Client: The site centres on a loop proline that several binder side chains crowd around. The target is a bacterial cupin type-2 domain-containing protein, and the binder is a helical minibinder of 85 residues.

Target: MYNKNSSDGYRSTIEGIKQKILVYGENTLMEELKMKKGTRIPTHQHPQEQTGYLVTGKTRLTINDQVYNCNPGDSWCIPCNAKHANYAIRDSVIIEIFSPVREDLHPDTEYAPFIQSWNR

Starting binder: GLNELRKILKIQRKLLKKVQKQAKKAKTPENAEKWIKLIEEFFDEVSKFLAEFKKEMKKGPSKELEELFKEHKKIMKEIYKVFPL

This is the structural model for those sequences.
Amino acid sequence: MYNKNSSDGYRSTIEGIKQKILVYGENTLMEELKMKKGTRIPTHQHPQEQTGYLVTGKTRLTINDQVYNCNPGDSWCIPCNAKHANYAIRDSVIIEIFSPVREDLHPDTEYAPFIQSWNR
Amino acid sequence: GLNELRKILKIQRKLLKKVQKQAKKAKTPENAEKWIKLIEEFFDEVSKFLAEFKKEMKKGPSKELEELFKEHKKIMKEIYKVFPL
């Protein structure tokens, strides 16, 4: 699967935070996350392992009890079911990868309707 | 034990309903903050469930543990509908 960059496919659950599924295969799903300065993703967890990369901006990432100030070019791995949170110190762009694929983000889920064009 | 897992699941269900109700309220800063706090309370209970479940699985699998985990997974599917993050 190959996708060109576009302005389509963003959704927002939290004001000031946008998500877009970029690509996915059988085992991995890649998502772009855009966070306006001052927004936060609250502490949560999921069974999928998550890797991340800060493209631009600055965030405060919490994984379990550890706090990291992330700058562009920094990367991280959030283990399966590890509690994590993220706060945007500046307007930030993050690439995140989940393995296995997040079923809640899968094309067949009702809260990801635009994903139907990726098929199946 | 099993009773502790059942207690945690009841709390998870109660918090899920609160998250779902809060998500329907007007988009104000106060309502968003209340929703975020409920999300964090919910995931605190998820952590408790997973820790207690792991402890019980060391004693060996059972039909009762399998059913409780299935119930947990159903609750998790519902939270990800309103919190796909």
């Amino acid at each position: 699967m190959y996708n060109k960059n576009s302005s389509d496919g963003y959704r927002s659950t939290i004001e000031g935070i946008k998500q877009k599924i970029l690509v996915y295969g059988e085992n991995t799903l890649m998502e772009e996350l855009k966070m306006k300065k001052g927004t936060r993703i609250p502490t949560h967890q999921h069974p999928q392992e998550q890797t991340g990369y800060l493209v631009t901006g600055k965030t405060r990432l919490t994984i379990n009890d550890q706090v990291y100030n992330c700058n562009p070019g920094d990367s991280w791995c959030i283990p399966c079911n590890a509690k994590h949170a993220n706060y945007a110190i500046r307007d930030s762009v993050i690439i995140e990868i989940f393995s296995p694929v997040r079923e809640d983000l899968h094309p067949d889920t009702e809260y990801a309707p635009f994903i139907q064009s990726w098929n199946r | 034990g099993l009773n502790e897992l059942r207690k945690i699941l009841k709390i998870q269900r109660k918090l899920l309903k609160k998250v779902q109700k809060q998500a329907k309220k007007a988009k104000t800063p106060e309502n968003a903050e209340k929703w975020i706090k409920l999300i964090e309370e919910f995931f605190d209970e998820v952590s408790k469930f997973l820790a207690e479940f792991k402890k019980e699985m060391k004693k060996g699998p059972s039909k009762e543990l399998e059913e409780l985990f299935k119930e947990h997974k159903k609750i998790m599917k519902e939270i990800y509908k309103v919190f796909p993050l």

How do they meet?

Consultant: All structures and binding effects here are computed, and none is measured. The binder's second helix lies along the target's Arg40 to Gln45, covering that proline, Pro42. Its third helix reaches the target's His46, and its C-terminal tail rests by the target's Ile14, Gln19 and Ile41. Each variant is built on, and compared with, the best design so far, the incumbent.

Client: What does V82Q do?

Consultant: Predicted affinity falls sharply. Val82, on helix 3, only grazes the target's Thr13, and glutamine finds no lasting partner. Elsewhere, the binder's Trp35, Leu50 and Pro84 lose touch with the target's Thr13, Asn81 and Arg11, respectively, so the valine may help seat the binder as a whole.

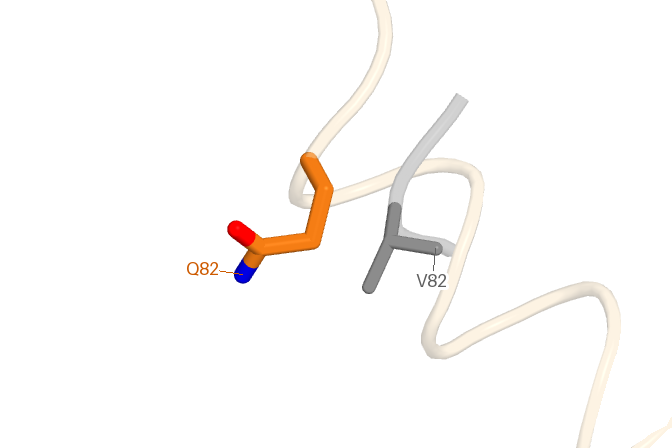
V82Q, with no target residue near enough to draw; close-ups show the old side chain in gray, the new in orange and target residues in blue. The close-ups each come from a single predicted structure, whose polar contacts are dashed; only those that persist from model to model count as bonds in the text.

Client: And Y80F/L85F?

Consultant: The pair is expected to hurt badly. Tyr80, on helix 3, hydrogen-bonds to the backbone of the target's Gln45 and lies against His46 and Asp104. The binder's last residue, Leu85, nestles against the target's Ile14, Gln19 and Ile41. The variant removes a hydroxyl and enlarges the tail, but it cannot be placed reliably, and this result alone cannot apportion blame.

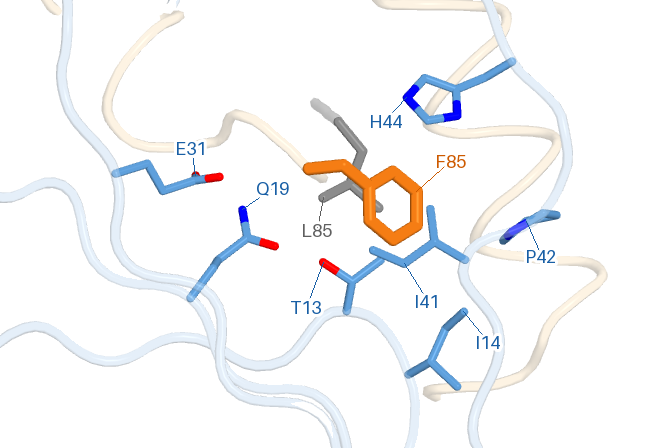
L85F with the target's Thr13, Ile14, Gln19, Ile41 and His44.

Client: What about L85K?

Consultant: By the model, it is far less likely to bind, and no dependable bound structure emerges. Leucine sits against the target's Ile14 and Ile41, and putting a charge beside those greasy side chains is probably costly.

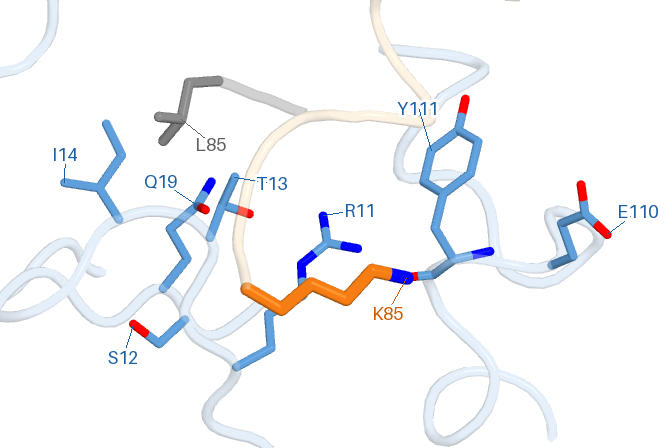
L85K overlaid on the earlier pose, with the target's Arg11, Thr13, Ile14 and Gln19.

Client: How does I39E fare?

Consultant: It is predicted to be severely damaging. Ile39, on helix 2, presses on the target's Pro42. Where glutamate would sit is uncertain, but a proline ring offers a carboxylate nothing to replace the water it must shed.

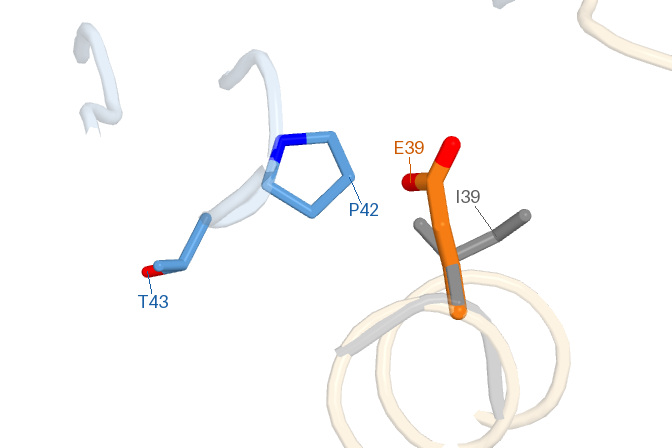
I39E on the earlier pose, beside the target's Pro42 and Thr43.

Client: F43H?

Consultant: Predicted affinity drops steeply. Phe43, on helix 2, leans on the target's His44 and Gln45. Histidine keeps a ring but is smaller and more polar, so it may cover that stretch poorly; the variant gives no trustworthy pose to check.

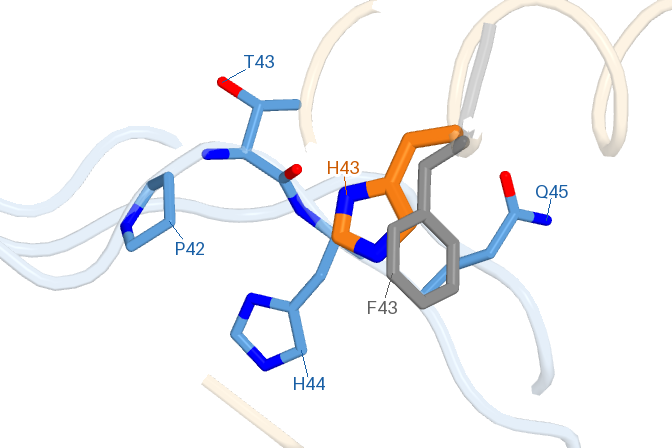
F43H on the earlier pose, with the target's Pro42 through Gln45.

Client: What happens with W35F/L85H?

Consultant: Together they are expected to hurt greatly. Trp35, on helix 2, covers the target's Thr13 and Ile14, and the binder's Leu85 also meets that isoleucine. A smaller ring or a more polar tail could each weaken this patch, but the new contacts are unresolved.

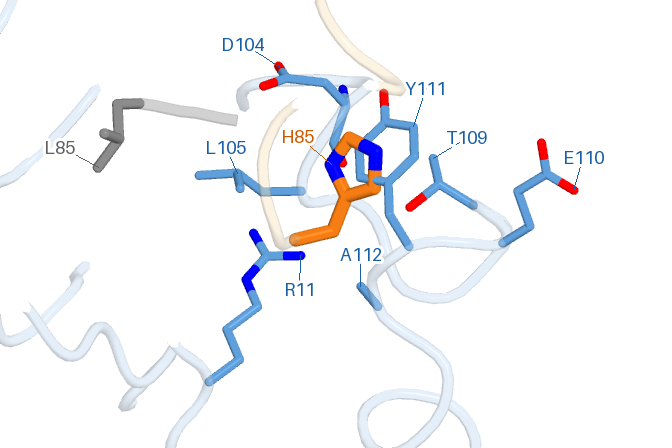
L85H on the earlier pose, near the target's Arg11, Asp104, Leu105 and Tyr111.

Client: And E40L/L50Q?

Consultant: Binding becomes much less likely, by the model, with no clear docking position. On helix 2, Glu40 forms a salt bridge with the target's Arg40 and a hydrogen bond to its Thr43 backbone; a leucine side chain can do neither. The binder's Leu50 touches the target's Asn81, so that change may contribute too.

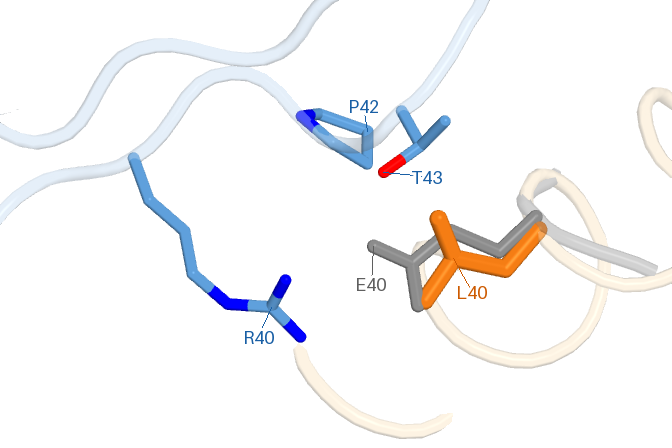
E40L on the earlier pose, with the target's Arg40, Pro42 and Thr43.

Client: What of S47Y/L85S?

Consultant: The prediction is a large fall in affinity. Ser47, on helix 2, hydrogen-bonds to the target's Gln45, where tyrosine may be too bulky, while serine strips the tail's end of its nonpolar bulk. Either could be responsible, and the variant's placement is uncertain.

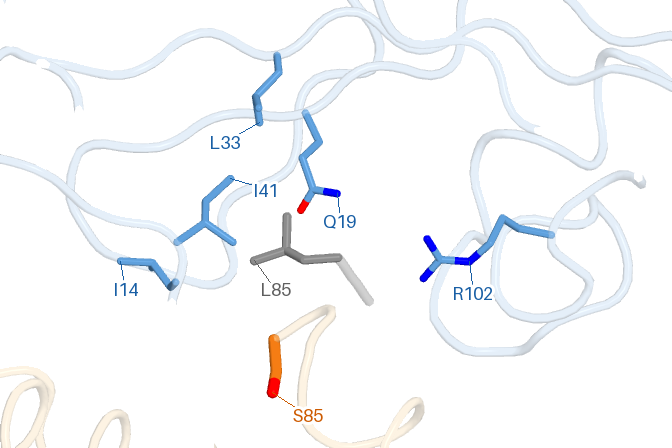
L85S on the earlier pose, with the target's Ile14, Gln19, Ile41 and Arg102.

Client: How about I36F/P84T?

Consultant: That combination is predicted to be highly damaging. Ile36, on helix 2, touches the target's Pro42, and the tail's Pro84 rests on the target's Arg11 and Thr13. Losing proline's rigidity might loosen the tail, but there is no reliable structure, and the changes are not separated.

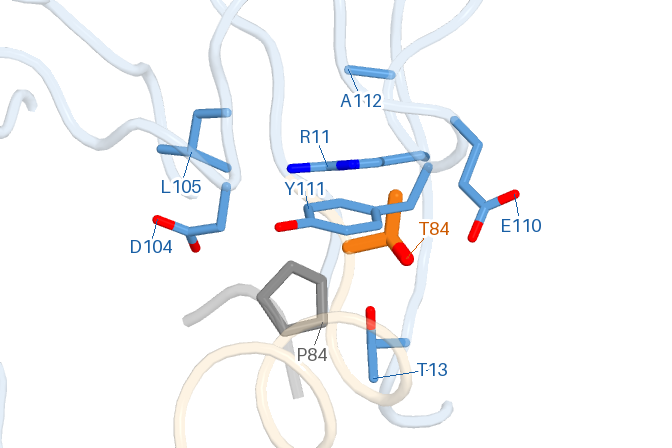
P84T on the earlier pose, near the target's Arg11, Thr13 and Tyr111.

Client: E33R/F83Y?

Consultant: Predicted affinity plunges, and the binder finds no convincing fit. Glu33, on helix 2, pairs with the target's Arg40, which arginine would tend to repel. The tail's Phe83 lies on the target's Pro42 and His44, where an added hydroxyl may be unwelcome. Both explanations remain open.

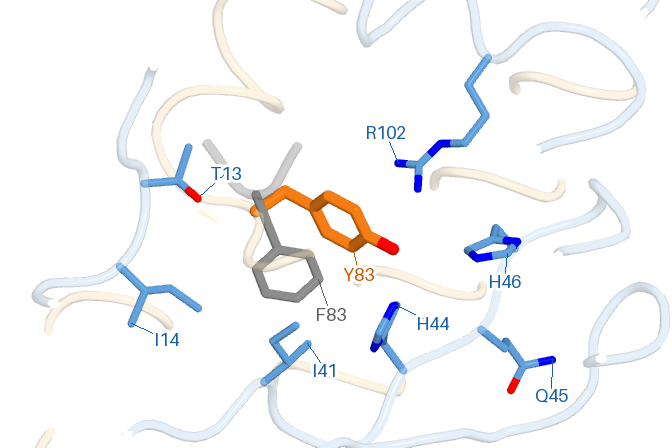
F83Y with the target's Ile41, His44, Gln45 and His46.

Client: What does I36V/P84L give?

Consultant: It is expected to hurt a great deal. The binder's Val36 still touches the target's Pro42, and its Leu84 keeps a backbone hydrogen bond to the target's Gln19. However, proline's contacts with the target's Arg11 and Thr13 disappear, while the binder's Phe53 picks up the target's Phe114. This suggests the proline matters, though it is never changed alone.

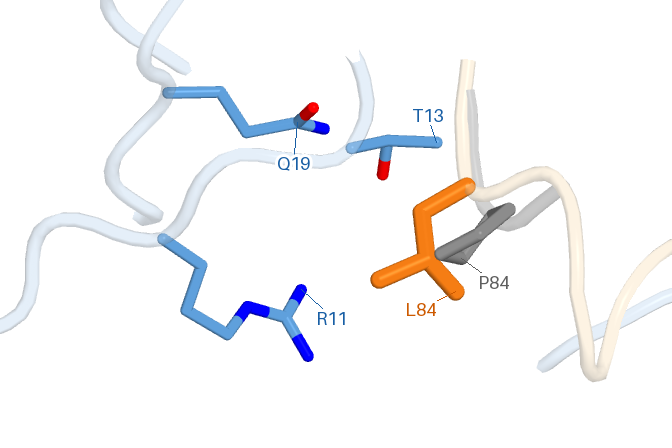
P84L, with the old binder laid onto the new pose, beside the target's Arg11, Thr13 and Gln19.

Client: And L85F by itself?

Consultant: Predicted affinity rises, and this variant replaces the starting design as the incumbent. Phenylalanine keeps leucine's contacts, including a backbone hydrogen bond to the target's Arg102, and also reaches the target's Ile17 and His44. The ring apparently fills this largely nonpolar pocket better, although the binder's Glu40 loses its hydrogen bond to the target's Thr43. That points to Y80F as the harmful part of Y80F/L85F, plausibly through the missing hydroxyl.

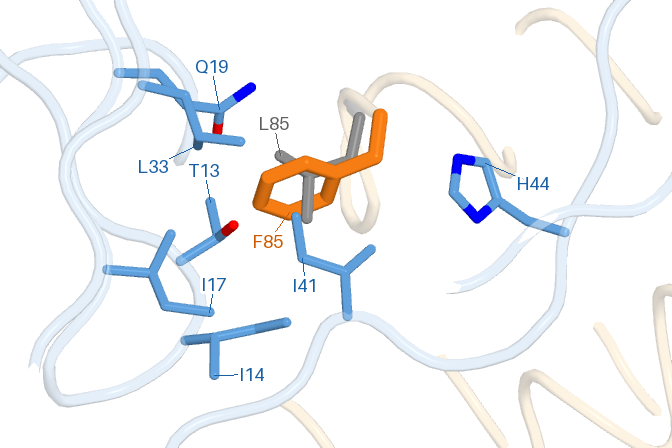
L85F among the target's Ile14, Ile17, Gln19, Ile41 and His44.

Client: What about I36F/K37E?

Consultant: By the model, it is much less likely to bind. Where the binder's Ile36 touches just the target's Pro42, phenylalanine also meets Ile14, Ile41 and His44, and the binder shifts position. Neither lysine nor glutamate at neighbouring position 37 holds a target contact. Broader contact evidently guarantees nothing, and the cause of the loss is unclear.

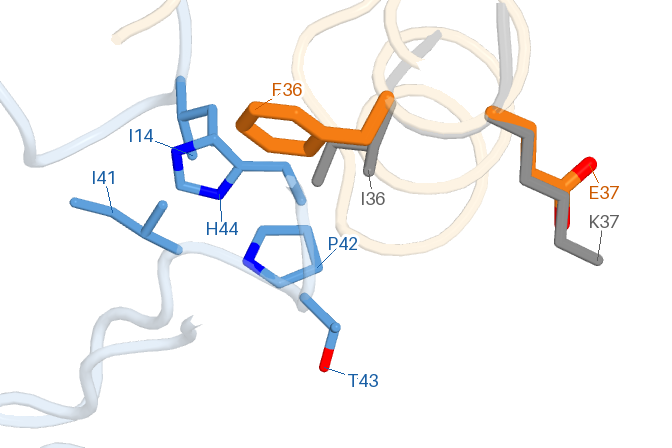
I36F/K37E, with the old binder laid onto the new pose, near the target's Ile14, Ile41, Pro42 and His44.

Client: W35Y/F85M?

Consultant: This pair is expected to hurt. The binder's Tyr35 touches the target's Ile14, as tryptophan does in the incumbent. Methionine keeps the target's Gln19, Ile41 and His44 but gives up Ile14, Ile17 and the bond to Arg102. Elsewhere, the binder's Ile36 gains the target's Arg40, and its Leu50 leaves the target's Asn81. A less well filled pocket is the likelier cause, though unproven.

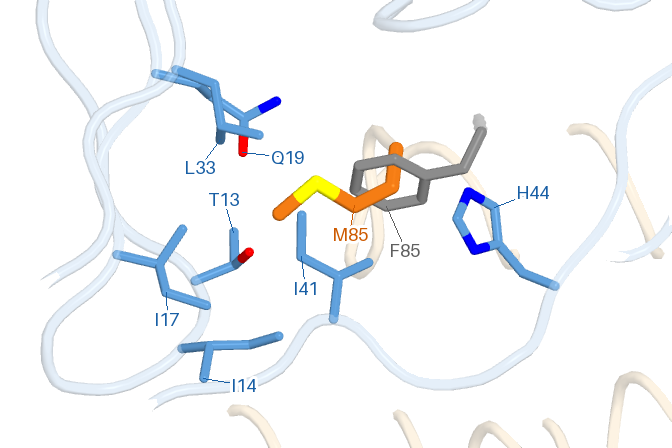
F85M with the target's Ile14, Ile17, Gln19, Ile41 and His44.

Client: How does V82I compare?

Consultant: It is predicted to be tolerated, with no real gain, so valine stays. In the incumbent, Val82 rests on the target's Phe114; isoleucine merely brushes the target's Thr13 and Ala112. Taken with V82Q, this suggests that nonpolar character matters more here than any particular contact.

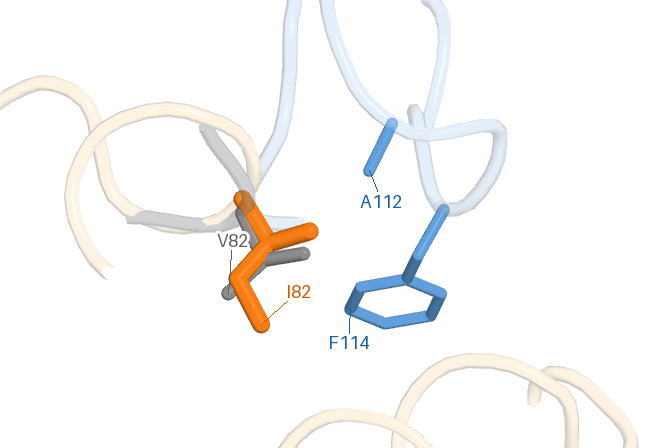
V82I beside the target's Ala112 and Phe114.

Client: And I36F/E56Q?

Consultant: The pair is expected to help, and both changes enter the incumbent. The binder's Phe36 keeps the target's Pro42 and adds Ile14 and Arg40, surfaces that suit a broad ring. The binder's Glu40 again lies against the target's Thr43 and hydrogen-bonds to its backbone. Position 56, on helix 2, has no stable target contact before or after. The ring is a plausible contributor, but it also appears in two strongly unfavorable variants, so any benefit seems to depend on the accompanying changes.

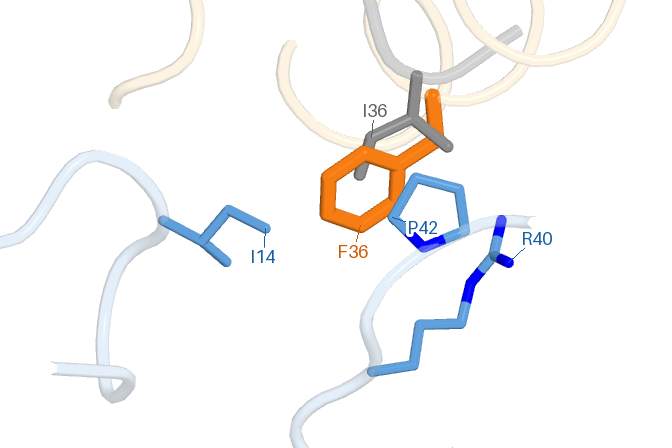
I36F with the target's Ile14, Arg40 and Pro42.

Client: What does E66M/F69W do?

Consultant: Predicted affinity holds about level, and neither change is kept. Both positions are on helix 3, and neither engages the target consistently with its old or new side chain.

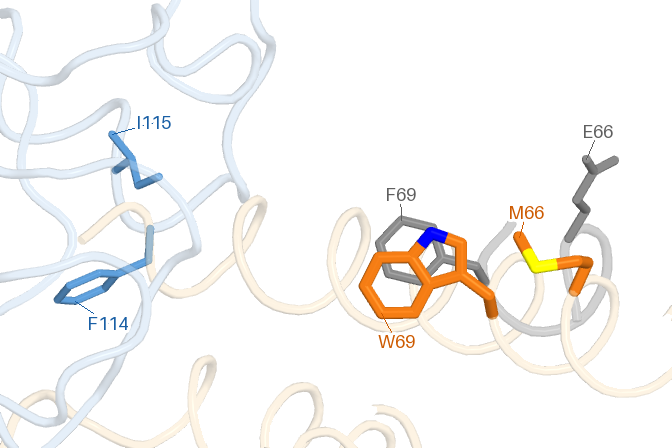
E66M/F69W near the target's Phe114 and Ile115.

Client: A32R/K54E?

Consultant: It is predicted to be advantageous and becomes the incumbent. On helix 2, Ala32 has no lasting target contact, whereas the longer, positive arginine forms a salt bridge with the target's Glu15. Further along, Glu54 just grazes the target's Trp118, where lysine has no regular partner. The salt bridge is the natural explanation, although no variant isolates it.

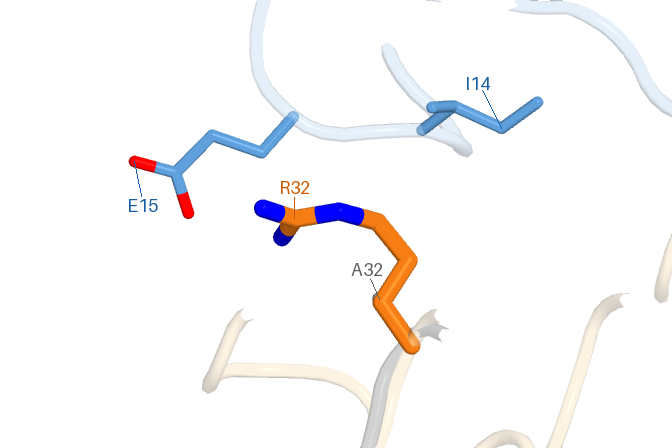
A32R beside the target's Ile14 and Glu15.

Client: What about K77N?

Consultant: By the model, binding is about as likely as before, so lysine stays. Neither side chain at this helix 3 position holds on to the target. The binder's Trp35 slips off the target's Thr13, apparently at little cost.

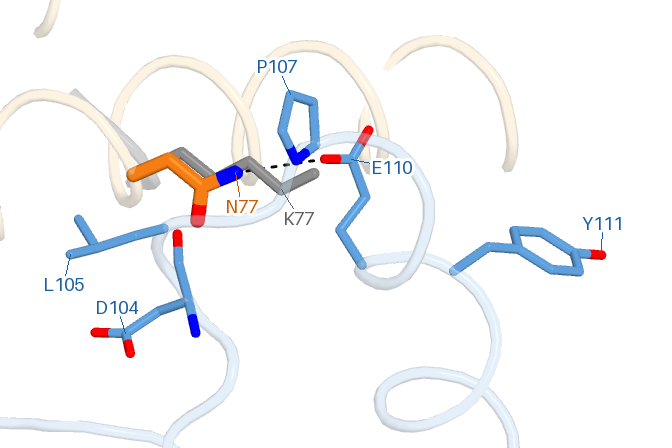
K77N near the target's Asp104, Leu105, Glu110 and Tyr111.

Client: Which design comes out best?

Consultant: The one carrying A32R/I36F/K54E/E56Q/L85F, whose predicted binding is far better than the starting design's.

Its sequence: GLNELRKILKIQRKLLKKVQKQAKKAKTPENREKWFKLIEEFFDEVSKFLAEFEKQMKKGPSKELEELFKEHKKIMKEIYKVFPF

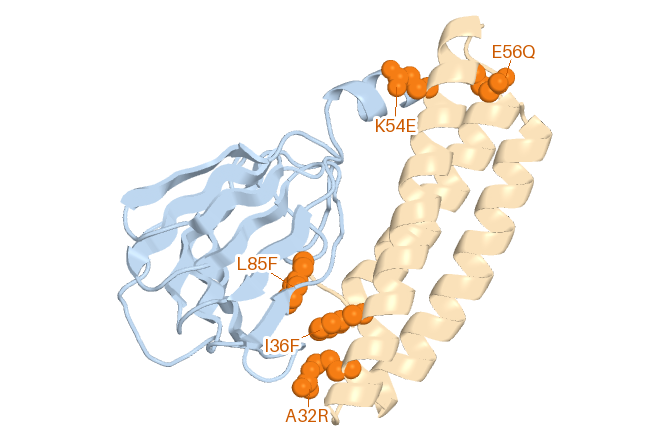
The final complex, with the target in pale blue, the binder in pale orange and side chains that differ from the start as orange spheres.

Client: So what does this target want from a binder?

Consultant: The predictions favor nonpolar cover over the target's Pro42 and His44, supplied by the binder's Phe36, Ile39, Phe43 and Phe83, with Trp35 alongside on the target's Ile14. At binder position 85, phenylalanine is the best of the residues tried for the pocket around the target's Ile14, Ile17 and Ile41, and it gives the only gain traced to a single change. The binder's Tyr80 appears to need its hydroxyl, and its Pro84 is probably worth keeping.

Around that centre, they favor complementary polar groups: the binder's Arg32 faces the target's Glu15, its Glu33 and Glu40 face Arg40, its Asp44 faces Lys83, and its Ser47 bonds to Gln45. In the final model, the binder's Phe53 and Met57 also rest on the target's Trp118, and its Lys73 on Tyr111, though no variant tests those positions.

They disfavor charge at binder positions 39 and 85, histidine at 43 and glutamine at 82. Variants that remove an acid facing the target's Arg40 also fare poorly, though each carries a second change. The safer course, by the model, is to keep the centre nonpolar and place charges where the target offers an opposite one.